# Interface mutations in a minibinder against a fungal kinase domain protein

## Starting design

The starting design is a 68-residue, three-helix minibinder modelled against a fungal-type protein kinase domain-containing protein from Agaricales. The target sequence may represent one domain of that protein.

Target: MPWPEGVVEQFEIVDLYTSEESEFYGPFNSLLADLFPSSEHYQVSPQAKRIDESLDFTFQYIVRRRLIPVFFLEIKTFRSLTLLSARGSADNEMRRSFREFASGTTPIPTLYGLSAFGPQFCVYVFQSDTRRIDPPAIARDLVVINDTAPADRWAYNLLEPTGEAKLREIVNAVKGMSAGL

Starting binder: GLTRRERRALARLSPEDFWEIYAASYEEAKRRMRARGEEVPEGGIDYTEAQQEELFEVNLAFVRRFLA

In silico complex, binder last:
């Protein structure tokens, strides 16, 4: 099922090589509001989180149903995807966010998160019972690491049919789990 | 920056195609850096800001050629 034309337009207008992360905030807001409408009791909230003691921030949207967090999305520029350090940082921040969400009560069995560099994304999954996060942490091994690895993690483009299907699969799973909230 | 037509085409580029173009563009950028006598770090760690800019510029040129 295709995205609304207006959402697609917003993503297509962005210069993917922009250094301004905020150019992706509007398109993602429009997408998440379409996927998780307030008429179904969802709230989409922006949040800027400081990265440890640095001056840098991770920007995220948190989706809540009736105030319970059920999904989140962290946004980076598409331009940064080509940098191993940026991929490593994005992985670290996703894992930090799961730890923060997991410190409270988690009434759904699985918490999904997306790490997005522009329209390309990696799906993260947290299992409440085992406390396992998939995919596993990116190894810090300078001998084996190359510029393209692990490229298979950010292997979906939300504007491409397989990425659309994947994201809709996740949204349906989230809604199925949160329906009783 | 990219034209509107290029933005539309790039936004829909498959991740597989993007990663292939990226790999080729990075090898070319590194070749240019070495030809100038620069030290090129292995992997994505320790690129200078100027090297990062050249990597992006070469990648953009390769993408534009692919989309043409």
């Amino acid at each position: 099922m295709p995205w609304p034309e207006g959402v697609v337009e917003q993503f297509e207008i962005v210069d993917l090589y922009t250094s301004e992360e905020s150019e992706f905030y509007g398109p993602f807001n429009s997408l998440l509001a379409d996927l998780f409408p307030s008429s179904e009791h969802y709230q989409v909230s922006p949040q800027a989180k400081r990265i440890d003691e640095s001056l840098d921030f991770t920007f995220q949207y948190i989706v809540r149903r009736r105030l319970i967090p059920v999904f989140f999305l962290e946004i980076k520029t598409f331009r940064s995807l080509t940098l191993l350090s940026a991929r490593g940082s994005a992985d670290n921040e996703m894992r930090r966010s799961f730890r923060e969400f997991a410190s409270g009560t988690t009434p759904i069995p699985t918490l999904y998160g997306l790490s997005a560099f522009g329209p390309q994304f990696c799906v993260y999954v947290f299992q409440s019972d085992t406390r396992r996060i998939d995919p596993p942490a990116i190894a810090r091994d300078l001998v084996v690491i190359n510029d393209t690895a692990p490229a298979d993690r950010w292997a979906y483009n939300l504007l491409e049919p397989t990425g659309e299907a994947k994201l809709r699969e996740i949204v349906n799973a989230v809604k199925g789990m949160s329906a009783g909230l | 920056g990219l034209t509107r037509r290029e933005r539309r085409a790039l936004a829909r580029l498959s991740p597989e195609d993007f990663w292939e173009i990226y790999a080729a563009s990075y090898e070319e950028a590194k070749r240019r850096m070495r030809a100038r006598g620069e030290e090129v770090p292995e992997g994505g760690i320790d690129y200078t800001e100027a090297q990062q800019e050249e990597l992006f510029e070469v990648n953009l040129a390769f993408v534009r050629r692919f989309l043409a």

Target residues are labelled as such, and all others belong to the binder. Helix 1 forms salt bridges from R8 and R12 to target E12. Helix 2 lays F18, W19 and Y22 across target F78, L81 and T82. The following loop reaches target D147, and helix 3 covers target Y17, R79 and L83.

All structures and binding outcomes here are computed, not measured. Each variant is made from, and compared with, the best design so far, called the template.

## F56->L + N59->V

F56->L + N59->V greatly weakens predicted binding. In the template, F56 rests against target R79 and L83, while N59 hydrogen-bonds to target Y17. Leucine offers less surface and valine cannot make that bond, which may loosen helix 3. The variant has no reliable modelled placement, so its contacts cannot be assessed.

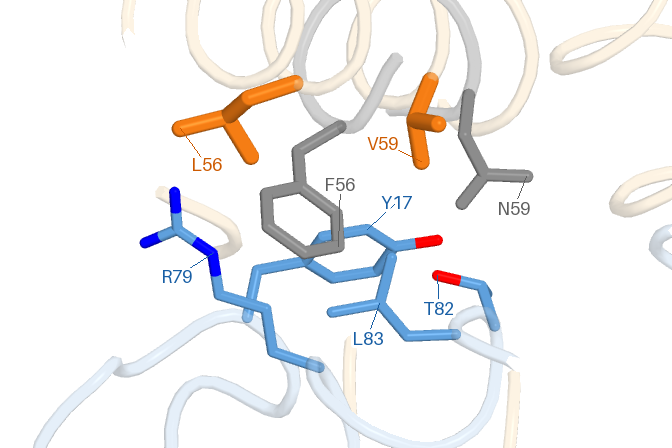
F56->L + N59->V overlaid on the template's pose, with old side chains gray, new ones orange, and target Y17, R79, T82 and L83 blue. The close-ups each come from a single predicted structure, whose polar contacts are dashed; a bond that most other predictions lack is treated as absent in the text.

## Y47->L

Once Y47->L is introduced, the predicted interaction strengthens greatly. Loop residue Y47 hydrogen-bonds to target D147, whereas leucine only grazes target L83. L55 gains contact with target T82, and K30 loses its salt bridge to target D147. Since leucine itself contributes little contact, the benefit may come from letting neighboring segments settle differently. This variant becomes the template.

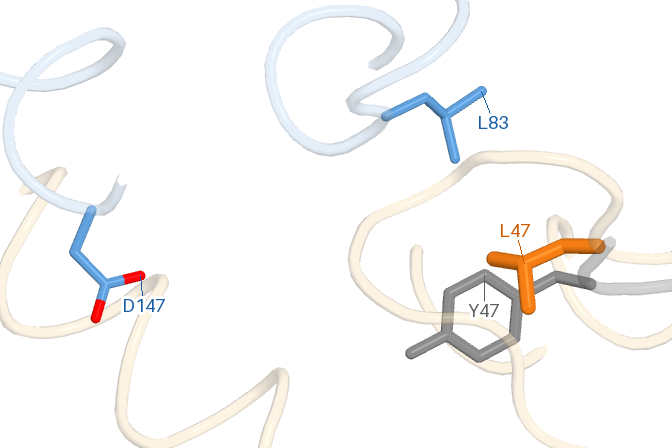
Y47->L with target L83 and D147.

## A11->I + N59->L

The model suggests that A11->I + N59->L leaves affinity lower than before. In helix 1, isoleucine extends alanine's contact with target E12 to target F11, L16, P119 and L159. In helix 3, however, L59 gives up the hydrogen bond to target Y17, and L10 also loses contact with that ring. These losses may outweigh the added packing.

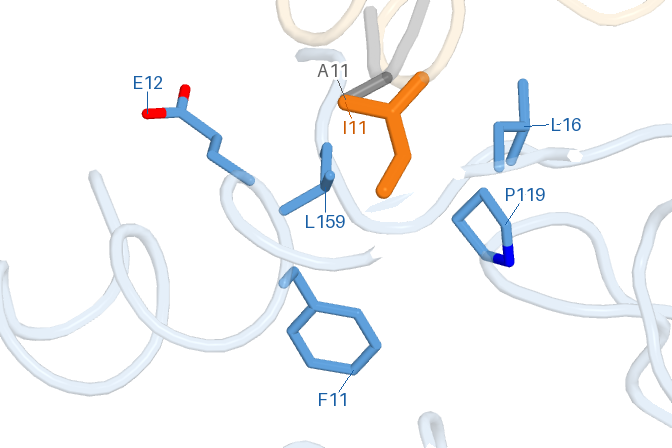
A11->I with target F11, E12, L16, P119 and L159.

## Y26->V + G43->E

In simulations of the complex, Y26->V + G43->E is predicted to bind far less favorably than the template. Neither position holds the target firmly before or after. Elsewhere, F18 loses target L81 and W19 loses a hydrogen bond to the backbone of target W154. The cause may be indirect, since valine is a poor helix former and replacing glycine restricts a loop.

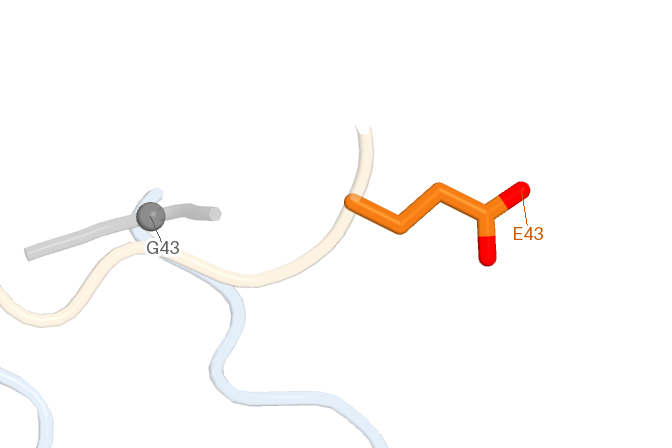
G43->E with the old binder overlaid on the new pose and no target residue near enough to draw.

## A11->I + S25->Y

A11->I + S25->Y improves predicted binding. I11 again reaches the hydrophobic patch of target F11, L16, P119 and L159, keeping the backbone hydrogen bond to target N157. Position 25, in helix 2, makes no lasting target contact as either residue. Burial of isoleucine is a plausible explanation, although neither mutation is tested alone. Both are carried forward.

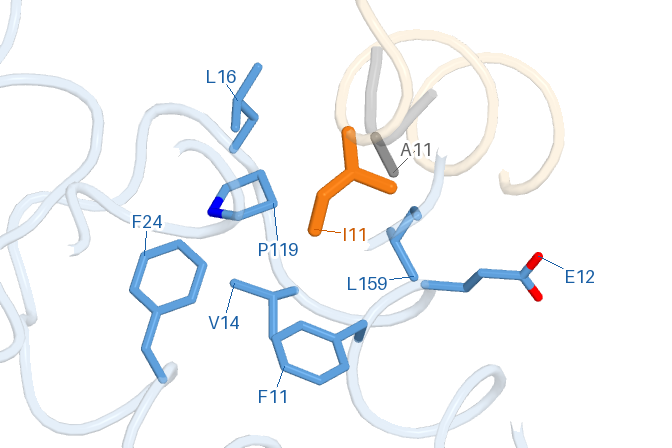
A11->I among target residues including F11, L16, P119 and L159.

## P15->W + G44->Y

With P15->W + G44->Y in place, the modelled interaction weakens sharply. At the start of helix 2, P15 fits against target Q120, A155, Y156 and N157. Tryptophan trades the last two for target A151 and D152, while loop residue Y44 meets target L84 and D147. Both F18 and W19 lose target L81, suggesting that the added bulk displaces helix 2.

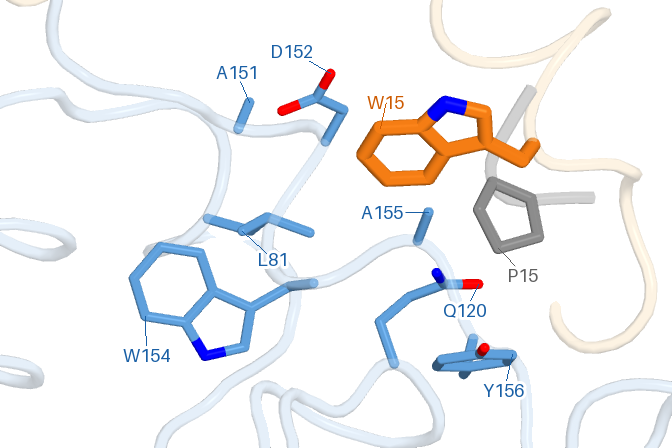
P15->W with target residues including Q120, A151, D152 and A155.

## N59->L + L60->D

The model puts affinity higher after N59->L + L60->D. N59, which only brushes target Y17 in this template, becomes a leucine lying against target F78. D60 both packs against and hydrogen-bonds to target Y17, where L60 offered a backbone bond. Aspartate may supply the polar partner missing from the earlier N59->L variant. Both mutations enter the template.

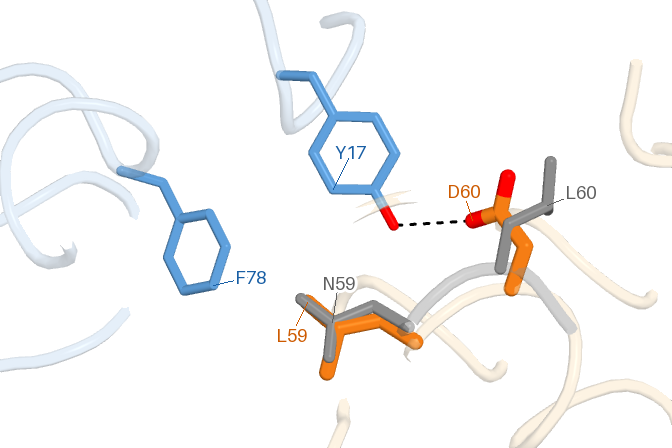
N59->L + L60->D with target Y17 and F78.

## Y26->L + E27->A

From simulations, Y26->L + E27->A is expected to bind about as favorably as the template. In helix 2, leucine keeps tyrosine's contact with target T148 but loses target D147. Alanine removes a negative charge near that same aspartate. Reduced repulsion may offset reduced packing, and the template stands.

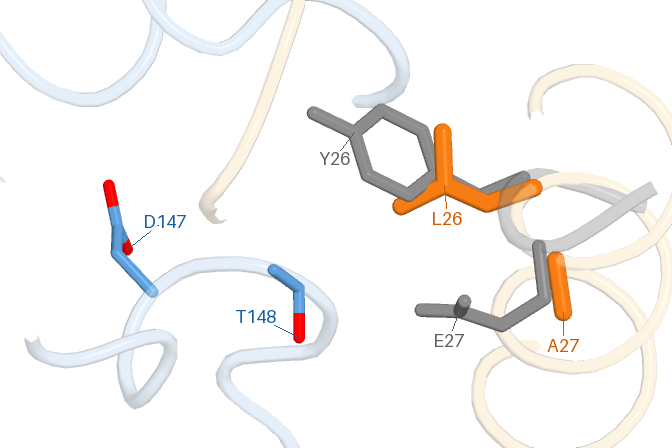
Y26->L + E27->A with target D147 and T148.

## P15->G + G43->E

P15->G + G43->E has essentially no effect on predicted binding. Glycine gives up most of proline's packing, but F18 gains target Q120 and W19 gains target W154, perhaps compensating. Position 43 stays peripheral, which hints that G43->E alone does not explain the earlier loss with Y26->V. Neither mutation is retained.

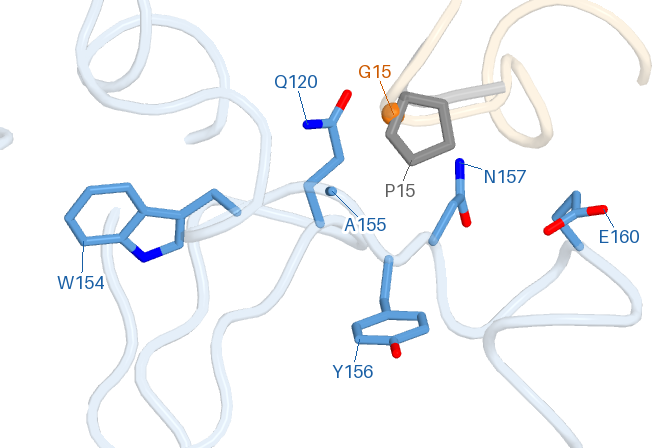
P15->G with target residues including Q120, A155, Y156 and N157.

## F18->N + K30->R

Once F18->N + K30->R is introduced, the computed interaction weakens greatly. Arginine preserves the salt bridge that K30 makes to target D147 in this template. Asparagine replaces aromatic packing against target F78, L81 and T82 with a hydrogen bond to target Q120. Uncovering this largely nonpolar surface is the likelier cause.

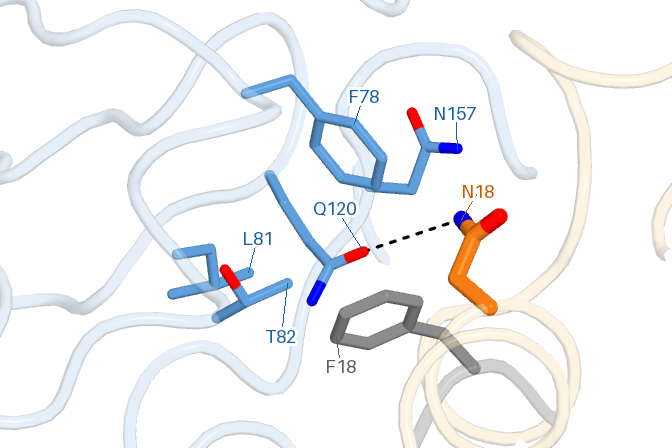
F18->N with target F78, L81, T82, Q120 and N157.

## I11->A + F18->D

The model suggests that I11->A + F18->D lowers affinity. Alanine keeps the backbone bond to target N157 but no longer reaches target F11, E12 or L159. Aspartate, like asparagine before it, bonds to target Q120 and leaves the phenylalanine site. Two hydrophobic anchors disappear together, so their contributions cannot be separated.

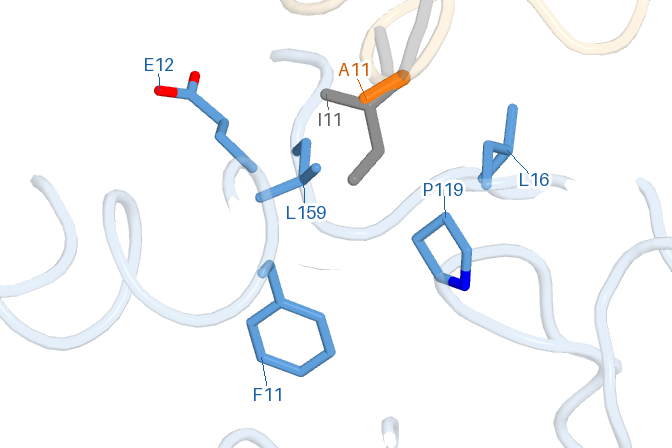
I11->A with target F11, E12, L16, P119 and L159.

## D46->E

In the simulated complex, D46->E is predicted to bind about as well as the template. Either loop residue hydrogen-bonds to the backbone of target L84 and S85 and to the target S85 side chain. The shared carboxylate appears to matter more than chain length. The template keeps D46.

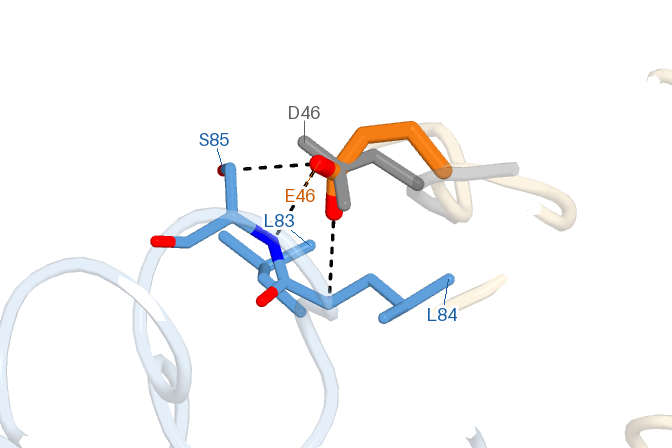
D46->E with target L83, L84 and S85.

## L47->K + D60->Y

L47->K + D60->Y severely weakens predicted binding. Lysine, like leucine, only skims target T82 and L83, while tyrosine loses aspartate's hydrogen bond to target Y17. F56 also loses its backbone bond to target Y17, and E53 its salt bridge to target R79. Helix 3 may be shifting, although a cost from the new charge cannot be excluded.

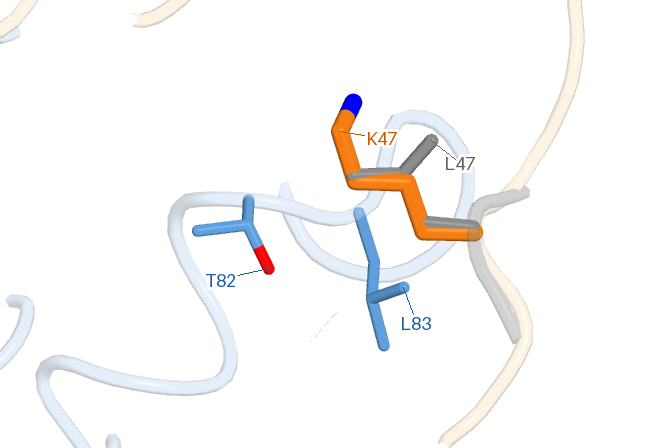
L47->K with target T82 and L83.

## D46->W + Q52->R

After D46->W + Q52->R, the modelled interaction weakens. Tryptophan lies against target S85 and I145 but forfeits aspartate's hydrogen bonds. In helix 3, arginine loses glutamine's bonds to target R79 and T82 and brings a positive charge close to target R79. Either change could account for the decline.

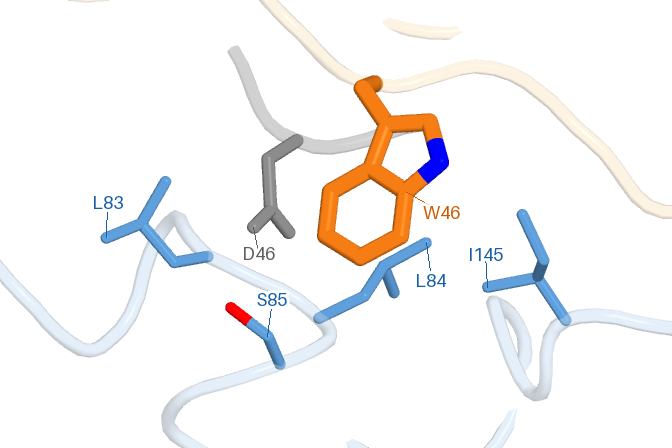
D46->W with target L83, L84, S85 and I145.

## E42->V + I45->L

The model leaves affinity about where it was for E42->V + I45->L. Valine loosens the contact with target L142, and position 45 remains in marginal contact with target L84. These loop side chains appear to contribute little, and the template is unchanged.

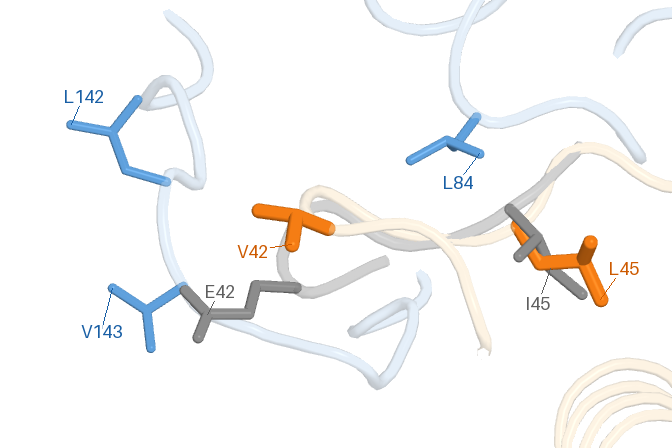
E42->V + I45->L with target L84, L142 and V143.

## Y22->E + L55->K

In simulations, Y22->E + L55->K is predicted to bind less favorably than the template. Both positions still touch target T82, but glutamate loses tyrosine's packing against target T148 and its hydrogen bond to target R87. The missing ring, or the cost of partly burying two charges, may explain the result.

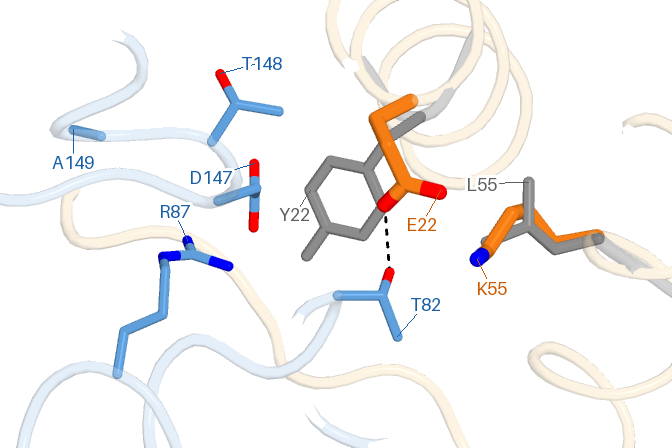
Y22->E + L55->K with target residues including T82, R87 and T148.

## Final design

The best design carries A11->I + S25->Y + Y47->L + N59->L + L60->D. It is predicted to bind far better than the starting design, with a confidently modelled interface.

Final binder: GLTRRERRALIRLSPEDFWEIYAAYYEEAKRRMRARGEEVPEGGIDLTEAQQEELFEVLDAFVRRFLA

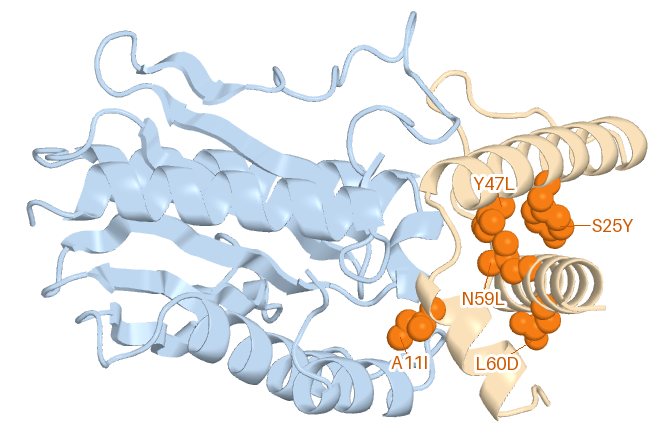
The final complex, with the target pale blue, the binder pale orange, and side chains that differ from the start as orange spheres.

## What the target wants from a binder

The predictions favor hydrophobic anchors at two sites: isoleucine at binder position 11 against target F11 and L159, and the aromatic F18, W19 and Y22 over target F78, L81 and T82. Around them, they favor a carboxylate at 46 for target L84 and S85, glutamine at 52 beside target R79, and L59 paired with D60 at target F78 and Y17. Leucine in place of tyrosine at 47 is the only gain traced to a single mutation, and most other preferences are inferred from paired changes.

Positions 42 and 45 appear tolerant. The predictions disfavor variants with small polar residues at 18, bulky rings at 15 and 44, at 46 or at 60, valine at 26, or new charges at 22, 47, 52 and 55, near target R79 and T82. A new contact is unlikely to help if it displaces the existing anchors.